# Designing an antibody against the aclP carrier domain

The target is the carrier domain of the nonribosomal peptide synthetase aclP from Aspergillus oryzae.

Target sequence (residues unprefixed): TTMNPSSQLLVQQLAAVLEVDTAELDLNSGFVHNGGNSLSAVEFVSRSKSLGVSLSIASILSSTNLRALFTDLLSSE

Starting antibody Fv (heavy chain H:, light chain L:, each numbered sequentially): VH: QVQLQESGPGLVKPSETLSLTCTVSGFFSKYVAYHWVRQAPGKGLEWLGVIDASGDPDYNTPFTSRLTISVDTSKNQFSLKLSSVTAADTAVYYCARSLFGAFRHWGQGTLVTVSS VL: EIVLTQSPDFQSVTPKEKVTITCRASQSIDIYLHWYQQKPDQSPKLLIKHASVLLSGIPSRFSGSGSGTDFTLTINSLEAEDAATYYCQQYLDYPYTFGQGTKLEIK

The two are predicted to dock like this:
């Protein structure tokens, strides 16, 4: 039941960029389904970069399952 | 398992360019960032700059005019060029890999001495 | 630029004693702080990430706490092998910065 702190950071950044509470996110859906668009994708990629997480805008916009994306990313940890 | 190894000349003359390469063995993740950090003898750690897989660098402010970091993903390498060196640039140079700003993987470090 | 100031610069410590090292940031960095250990002639070793999360394989005598501007690394019962220099590092924003280091020696 312990949340991975890195996962929490990603979810918090995502919620901030999409201007929603973390409880409103459906991580089993994609970025666009959660209200994302090209502008918020650029912002999310930019915020992630300074945290040392490299993401492409295309991969964010085309994602269909954010939980799967974050799991793949965190395997590099 | 990921390993990083610095390579390059250990002695550089003043005013010349210091050039180092970091070779990454193991999985070259598209999500991480690759950094250069140096440590002058007996001194602390100094962050120089970073590059990600897309080739987009960021540099520490004092080095913006002298430092170039580049990546060659086909060779799993990233590199450092620091121009116009002086004795103040004598240091152990480390390459390192990060996710969430955490430097879990470091090279062994290579001493570069700037001397006539 | 975010400046990290560690205290003390140097401490001579008896084995089995509790050691506390502090790191103060010039502005709030939330929990965006990591701690490293560096022994002579070695690369730094990550100990604690996100201010308080102990890395796998690091002895449980190490712990980290704090948020905002004031952070603490604690070694509950010092071992001889803990003689090293310790650095905090912020990752809120580029440029990343390190504290100046705290050197621990065995009395």
């Amino acid at each position: 039941t312990t949340m991975n702190p890195s996962s929490q950071l990603l979810v918090q950044q995502l919620a901030a960029v999409l201007e929603v509470d973390t409880a409103e996110l459906d991580l089993n859906s994609g970025f666009v389904h959660n209200g994302g668009n090209s502008l918020s994708a650029v912002e999310f990629v930019s915020r992630s970069k300074s945290l040392g997480v490299s993401l492409s805008i295309a991969s964010i916009l085309s994602s269909t399952n954010l939980r799967a994306l974050f799991t793949d990313l965190l395997s590099s940890e | 398992q990921v390993q990083l190894q610095e390579s390059g000349p250990g002695l550089v003359k003043p005013s010349e360019t210091l050039s180092l390469t970091c070779t990454v063995s193991g999985f070259f993740s598209k999500y991480v960032a690759y950094h250069w950090v140096r440590q002058a003898p007996g001194k602390g750690l100094e962050w120089l700059g970073v590059i990600d897989a897309s080739g987009d660098p960021d540099y520490n402010t004092p080095f913006t005019s002298r430092l170039t970091i580049s990546v060659d993903t086909s060779k799993n390498q990233f590199s450092l060029k620091l121009s116009s060196v002086t004795a103040a640039d004598t240091a152990v140079y480390y390459c390192a890999r990060s996710l969430f700003g955490a430097f879990r993987h470091w090279g062994q470090g290579t001493l570069v001495t700037v001397s006539s | 630029e975010i400046v990290l100031t560690q205290s003390p610069d140097f401490q001579s410590v008896t084995p089995k004693e509790k050691v506390t090292i502090t790191c103060r940031a010039s502005q709030s960095i939330d929990i965006y702080l990591h701690w490293y250990q560096q022994k002579p002639d070695q690369s730094p070793k990550l100990l604690i990430k996100h201010a308080s999360v102990l890395l796998s394989g690091i002895p449980s005598r190490f712990s980290g706490s704090g948020s905002g501007t004031d952070f603490t690394l604690t070694i509950n019962s010092l071992e001889a092998e803990d003689a090293a220099t310790y650095y905090c590092q912020q990752y809120l924003d580029y440029p990343y910065t390190f504290g100046q280091g705290t050197k621990l020696e065995i009395k």

Every structure and every shift in binding below comes from computation, not measurement.

## Around CDR-H3

Problem: The candidate changes R to D at position H:104, where arginine hydrogen-bonds to the backbone of target E77. Does this strengthen the predicted hold?

Solution: No, predicted binding stays roughly where it was, and the baseline stands. Aspartate makes no lasting contact, so the hydrogen bond probably contributes little.

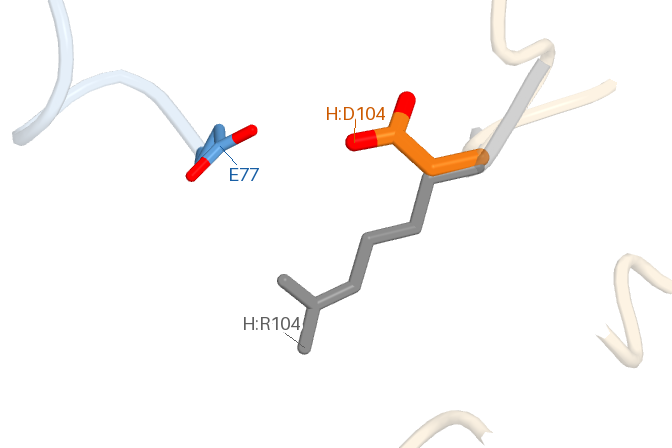
R to D at H:104 beside target E77, with the old side chain gray, the new orange and the target blue. In every panel, a dashed line is a polar contact in that particular model; a bond that most other predictions lack is treated as absent in the text.

Problem: H:F100 nestles among target S6, L9, L10, V53, L73 and L74. Would skipping F to W at position H:100 mean missing a better predicted binder?

Solution: No, drop it; predicted binding declines sharply. No reliable binding arrangement emerges, perhaps because tryptophan is too large for this hydrophobic pocket.

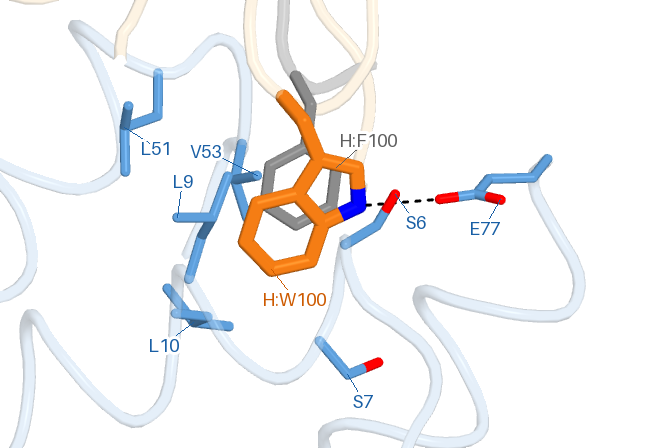
F to W at H:100, near target L9, L10 and V53.

Problem: This candidate combines A to P at position H:102 with Y to F at position L:32. The alanine has no stable contact; the tyrosine lies against target L9 and L51. Is predicted binding better, or not?

Solution: It is predicted to be far worse, with no dependable model of the complex. Proline may distort CDR-H3, but the two effects cannot be separated.

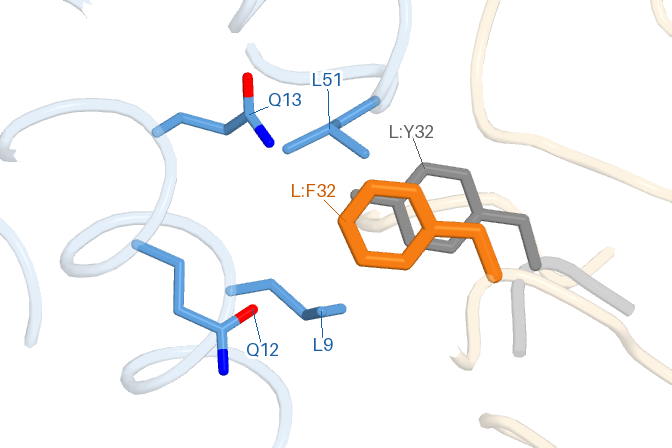
Y to F at L:32, near target L9, Q13 and L51.

## The polar rim

Problem: Next come S to D at position H:29 and V to E at position L:53. The serine hydrogen-bonds to target S76, and the valine touches P5. Does this candidate outperform the baseline?

Solution: Yes, it outperforms in predicted binding and becomes the baseline. Both contacts persist. Elsewhere, H:D52 now meets target S54, L:Y94 meets K49, and L:Y96 hydrogen-bonds to the G52 backbone. The acidic pair may subtly reseat the antibody, though neither change earns credit alone.

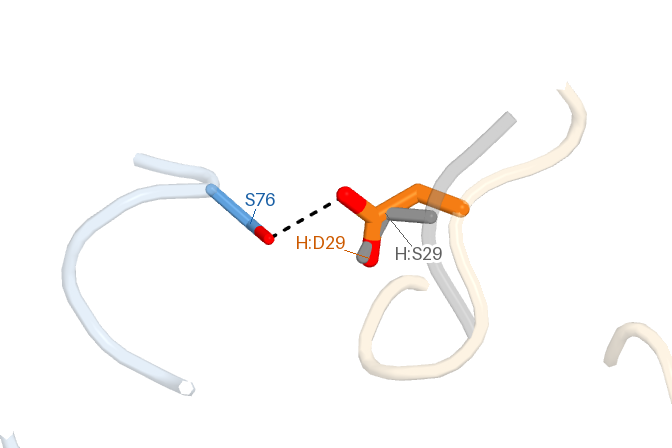
S to D at H:29, near target S76.

Problem: H:D58 forms a salt bridge with target K49, and L:I31 rests on target L9. Does D to R at position H:58, with I to D at position L:31, weaken or strengthen predicted binding?

Solution: Predicted binding weakens. Neither new residue holds a contact, and L:H50 loses its hydrogen bond to target S6. Arginine near lysine and aspartate near leucine are both plausible mismatches.

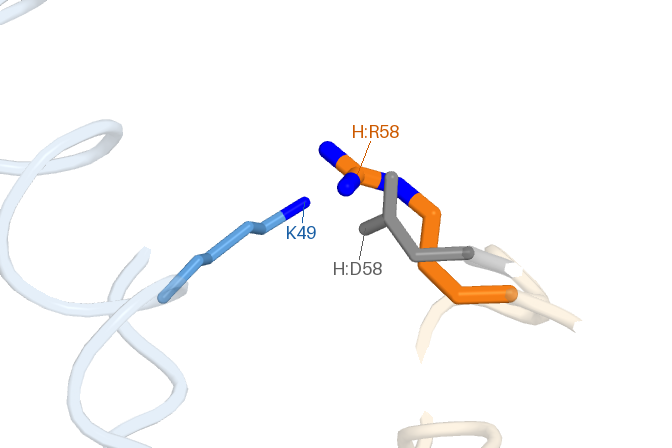
D to R at H:58, near target K49.

Problem: L:Y94 leans on target K49 and S50 and hydrogen-bonds to the K49 backbone. Does Y to S at position L:94 strengthen the predicted hold?

Solution: No, modelled binding gets weaker. Serine seems too short to reach the target. The salt bridge from H:D58 to K49 also disappears, suggesting that the ring helps position that lysine.

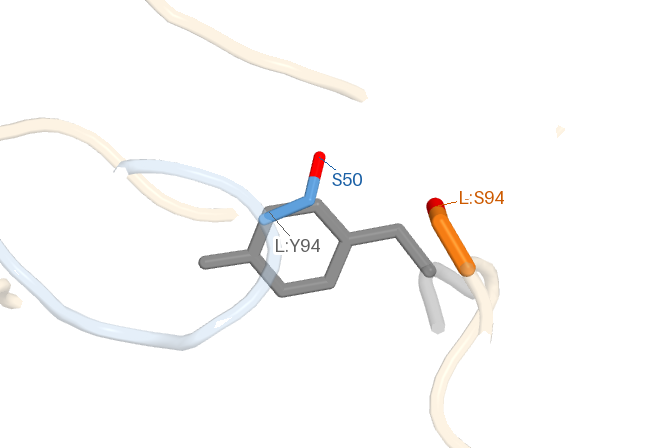
Y to S at L:94 near target S50, with the old binder overlaid on the new pose.

## CDR-H3 and neighbouring CDR-L1

Problem: H:S98 just grazes target G52. Would discarding S to I at position H:98 mean missing a better predicted binder?

Solution: No, predicted binding falls steeply, and the antibody cannot be placed with confidence. There may be no room for a branched side chain here.

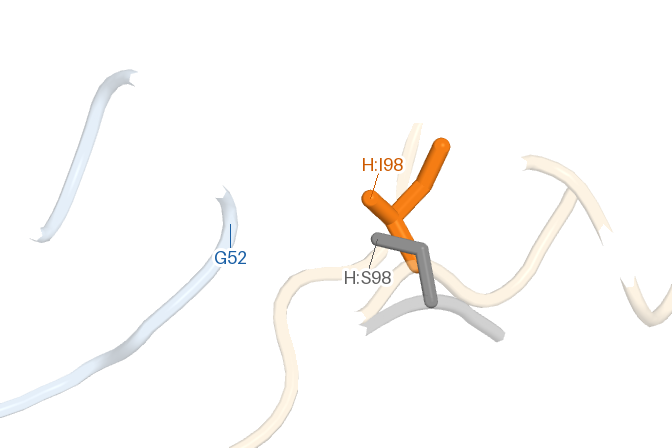
S to I at H:98, near target G52.

Problem: L:Y32 covers target L9 and L51 and hydrogen-bonds to Q13. Is predicted binding better after Y to L at position L:32, or not?

Solution: Better, yes, by prediction, and this becomes the baseline. Leucine touches only L9, and H:F100 loses a backbone hydrogen bond with target L51. Leucine suits a hydrophobic neighbour, but the contacts do not explain the gain.

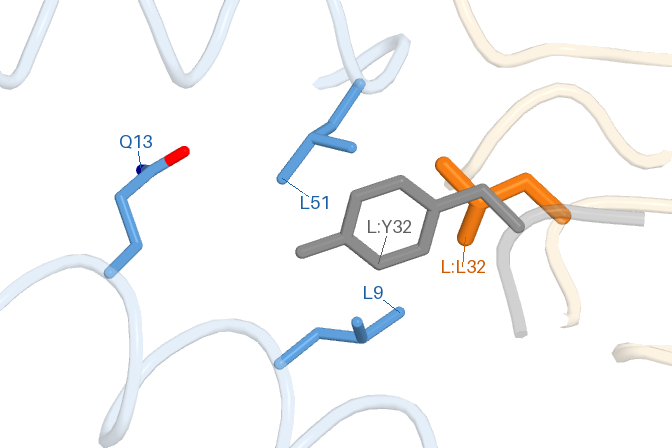
Y to L at L:32, near target L9, Q13 and L51.

Problem: H:F100 now sits among target S6, L10, V53, L73 and L74, with a backbone hydrogen bond to G52. Does F to Q at position H:100 outperform the baseline?

Solution: No, it underperforms badly in the prediction, giving no trustworthy complex. Since tryptophan also fared poorly, the pocket probably selects for both hydrophobicity and size.

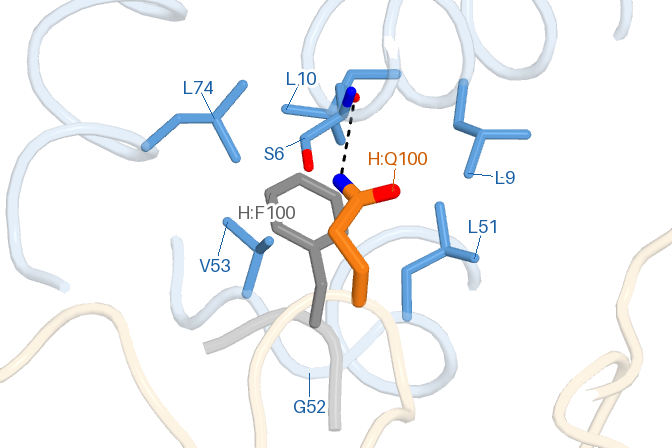
F to Q at H:100, near target L10, V53 and L74.

## CDR-H1 and the interface edges

Problem: H:K30 only brushes target S54 and D72. Does K to T at position H:30 weaken or strengthen predicted binding?

Solution: Neither; predicted binding is steady, and the baseline keeps lysine. Threonine hydrogen-bonds to S54 through its backbone, so the side chain may matter little.

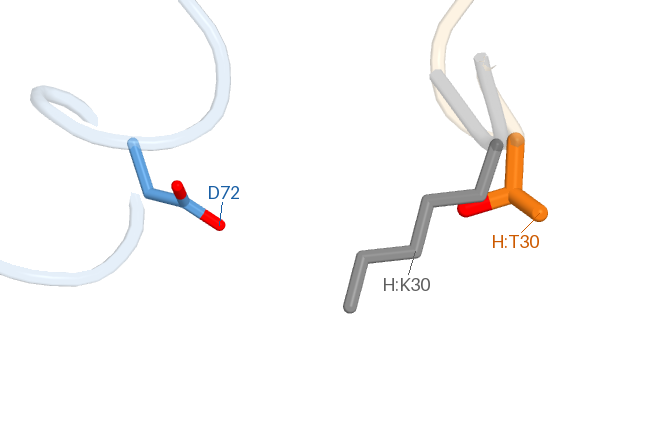
K to T at H:30, near target D72.

Problem: H:D29 hydrogen-bonds to target S76, while L:E53 now skims P5. Does reverting both, D to S at position H:29 and E to V at position L:53, strengthen the predicted hold?

Solution: No, computed binding gets weaker. Serine keeps the S76 bond and valine sits against P5, so contacts do not explain the loss. The pair's charge may matter.

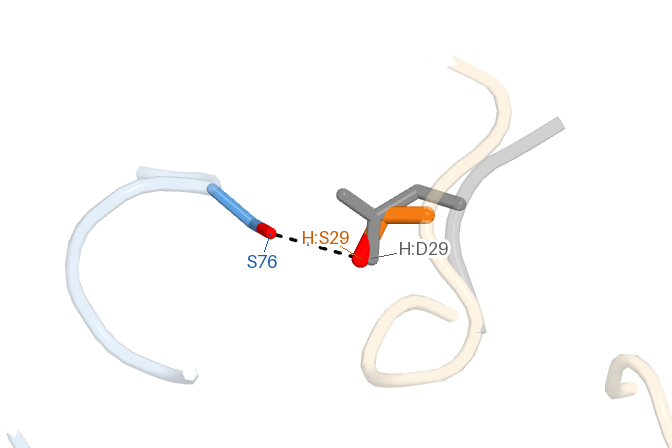
D to S at H:29, near target S76.

Problem: H:Y31 pairs backbones with target S54, presses against L55, D72 and L73, and hydrogen-bonds to D72. Would omitting Y to N at position H:31 mean missing a better predicted binder?

Solution: No, drop it; predicted binding declines. Asparagine keeps the backbone pairing and L73 contact and adds a bond to the S54 backbone, but loses L55 and D72. Among other rearrangements, H:L99 and H:F100 leave target L73. The ring probably helps seat the antibody against this helix.

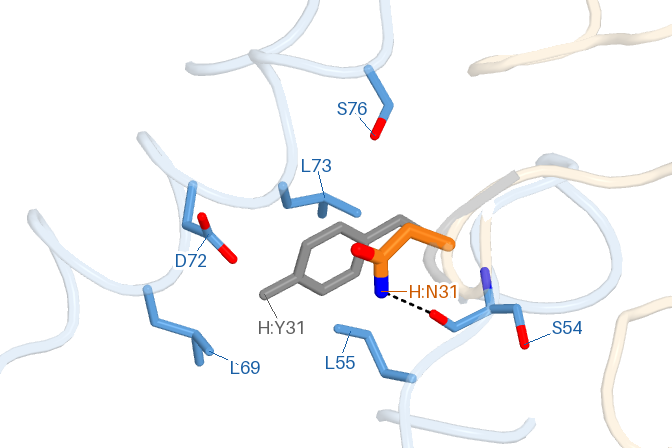
Y to N at H:31, near target S54, L55, D72 and L73.

## Around the target's loop from G52 to L55

Problem: This candidate pairs L to K at position H:99 with F to W at position H:100. The leucine contacts target V53, L73, S76 and E77, and the phenylalanine fills the adjoining pocket. Is predicted binding better, or not?

Solution: Predicted binding is far worse, with no convincing bound arrangement. Tryptophan alone was already damaging on an earlier baseline, so lysine's share is unknown.

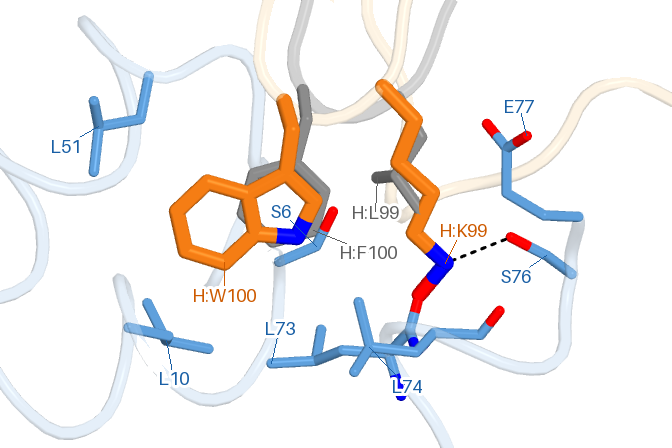
L to K at H:99 and F to W at H:100, near target L10, L73 and L74.

Problem: H:S98 lightly touches target G52, and L:Y91 grazes L9, S50 and L51. Does S to E at position H:98, with Y to R at position L:91, outperform the baseline?

Solution: No, it is predicted to underperform greatly, and no reliable complex emerges. Burying either long, charged side chain could be costly.

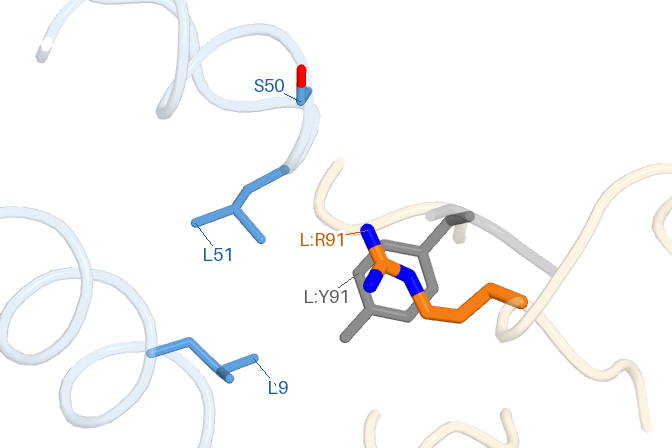
Y to R at L:91, near target L9, S50 and L51.

Problem: H:V32 makes only glancing contact with target S54 and S76. Does V to S at position H:32 weaken or strengthen predicted binding?

Solution: It weakens modelled binding. Serine still brushes S54, but H:D52 no longer rests against that residue. Valine may support the shape of the antibody's loops.

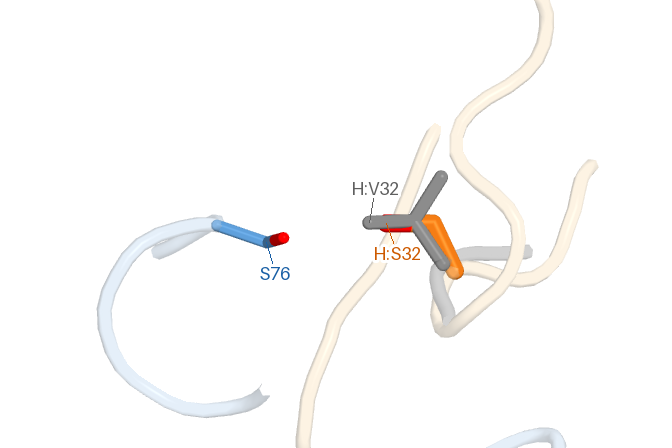
V to S at H:32, near target S76.

Problem: H:A33 has no persistent contact with the target. Does A to R at position H:33 strengthen the predicted hold?

Solution: Yes, it strengthens predicted binding and joins the baseline. Arginine lies along target K49 and G52 and hydrogen-bonds to S54, apparently spanning a gap that alanine leaves open. The CDR-H2 aspartates may offset its charge beside K49.

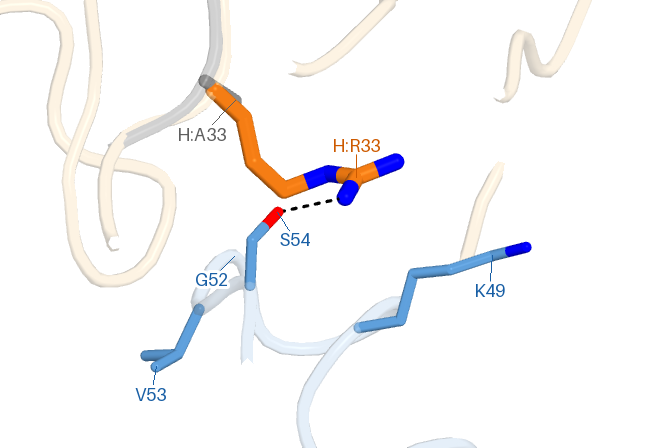
A to R at H:33, near target K49, G52 and S54.

Problem: L:Y91 now rests on target L9 and L51. Would passing over Y to F at position L:91 mean missing a better predicted binder?

Solution: No, it is expected to bind about the same, so tyrosine stays. Phenylalanine keeps both contacts, suggesting that the hydroxyl is dispensable.

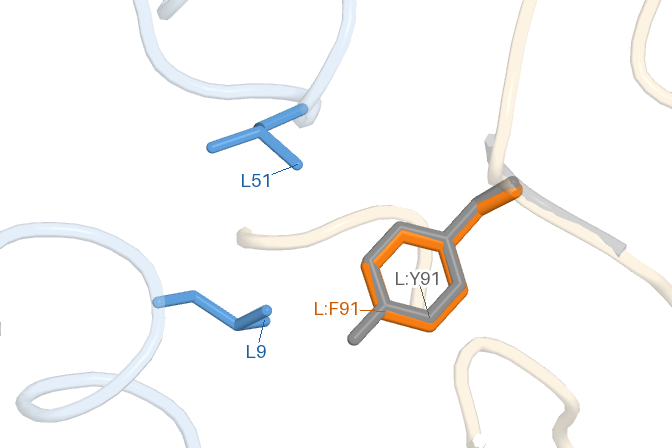
Y to F at L:91, near target L9 and L51.

## The whole interface

The best design carries S to D at H:29, A to R at H:33, Y to L at L:32 and V to E at L:53. It is predicted to bind far better than the start, with a confidently modelled interface.

Final sequence: VH: QVQLQESGPGLVKPSETLSLTCTVSGFFDKYVRYHWVRQAPGKGLEWLGVIDASGDPDYNTPFTSRLTISVDTSKNQFSLKLSSVTAADTAVYYCARSLFGAFRHWGQGTLVTVSS VL: EIVLTQSPDFQSVTPKEKVTITCRASQSIDILLHWYQQKPDQSPKLLIKHASELLSGIPSRFSGSGSGTDFTLTINSLEAEDAATYYCQQYLDYPYTFGQGTKLEIK

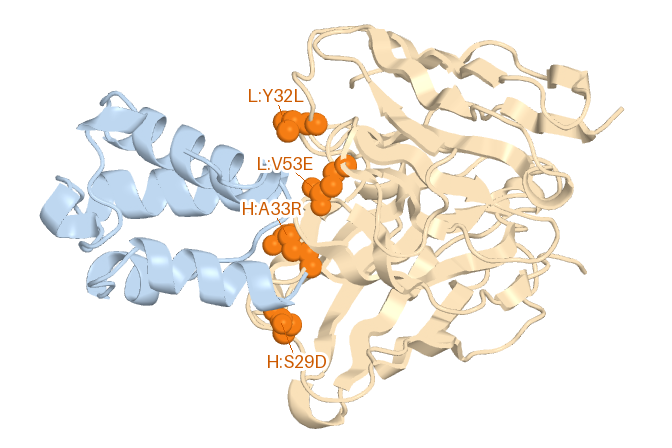
The final complex, with the target pale blue, the binder pale orange and the changed side chains as orange spheres.

The predictions favor a hydrophobic centre, with phenylalanine at H:100 among target L10, V53, L73 and L74, supported by H:L99 and tyrosine at H:31. Near target L9, they prefer leucine to tyrosine at L:32 and accept either tyrosine or phenylalanine at L:91.

Around target K49 and the adjoining loop, they favor arginine at H:33, tyrosine at L:94 and valine at H:32, with salt bridges from H:D56 and H:D58 retained. At the rim, they favor H:D29 and L:E53 as an acidic pair.

They argue against a larger or polar residue at H:100, bulk at H:98, and shrinking the tyrosines at H:31 or L:94. Proline at H:102, aspartate at L:31 and positive charge at H:58, H:99 or L:91 also merit caution, although each appears only alongside another change.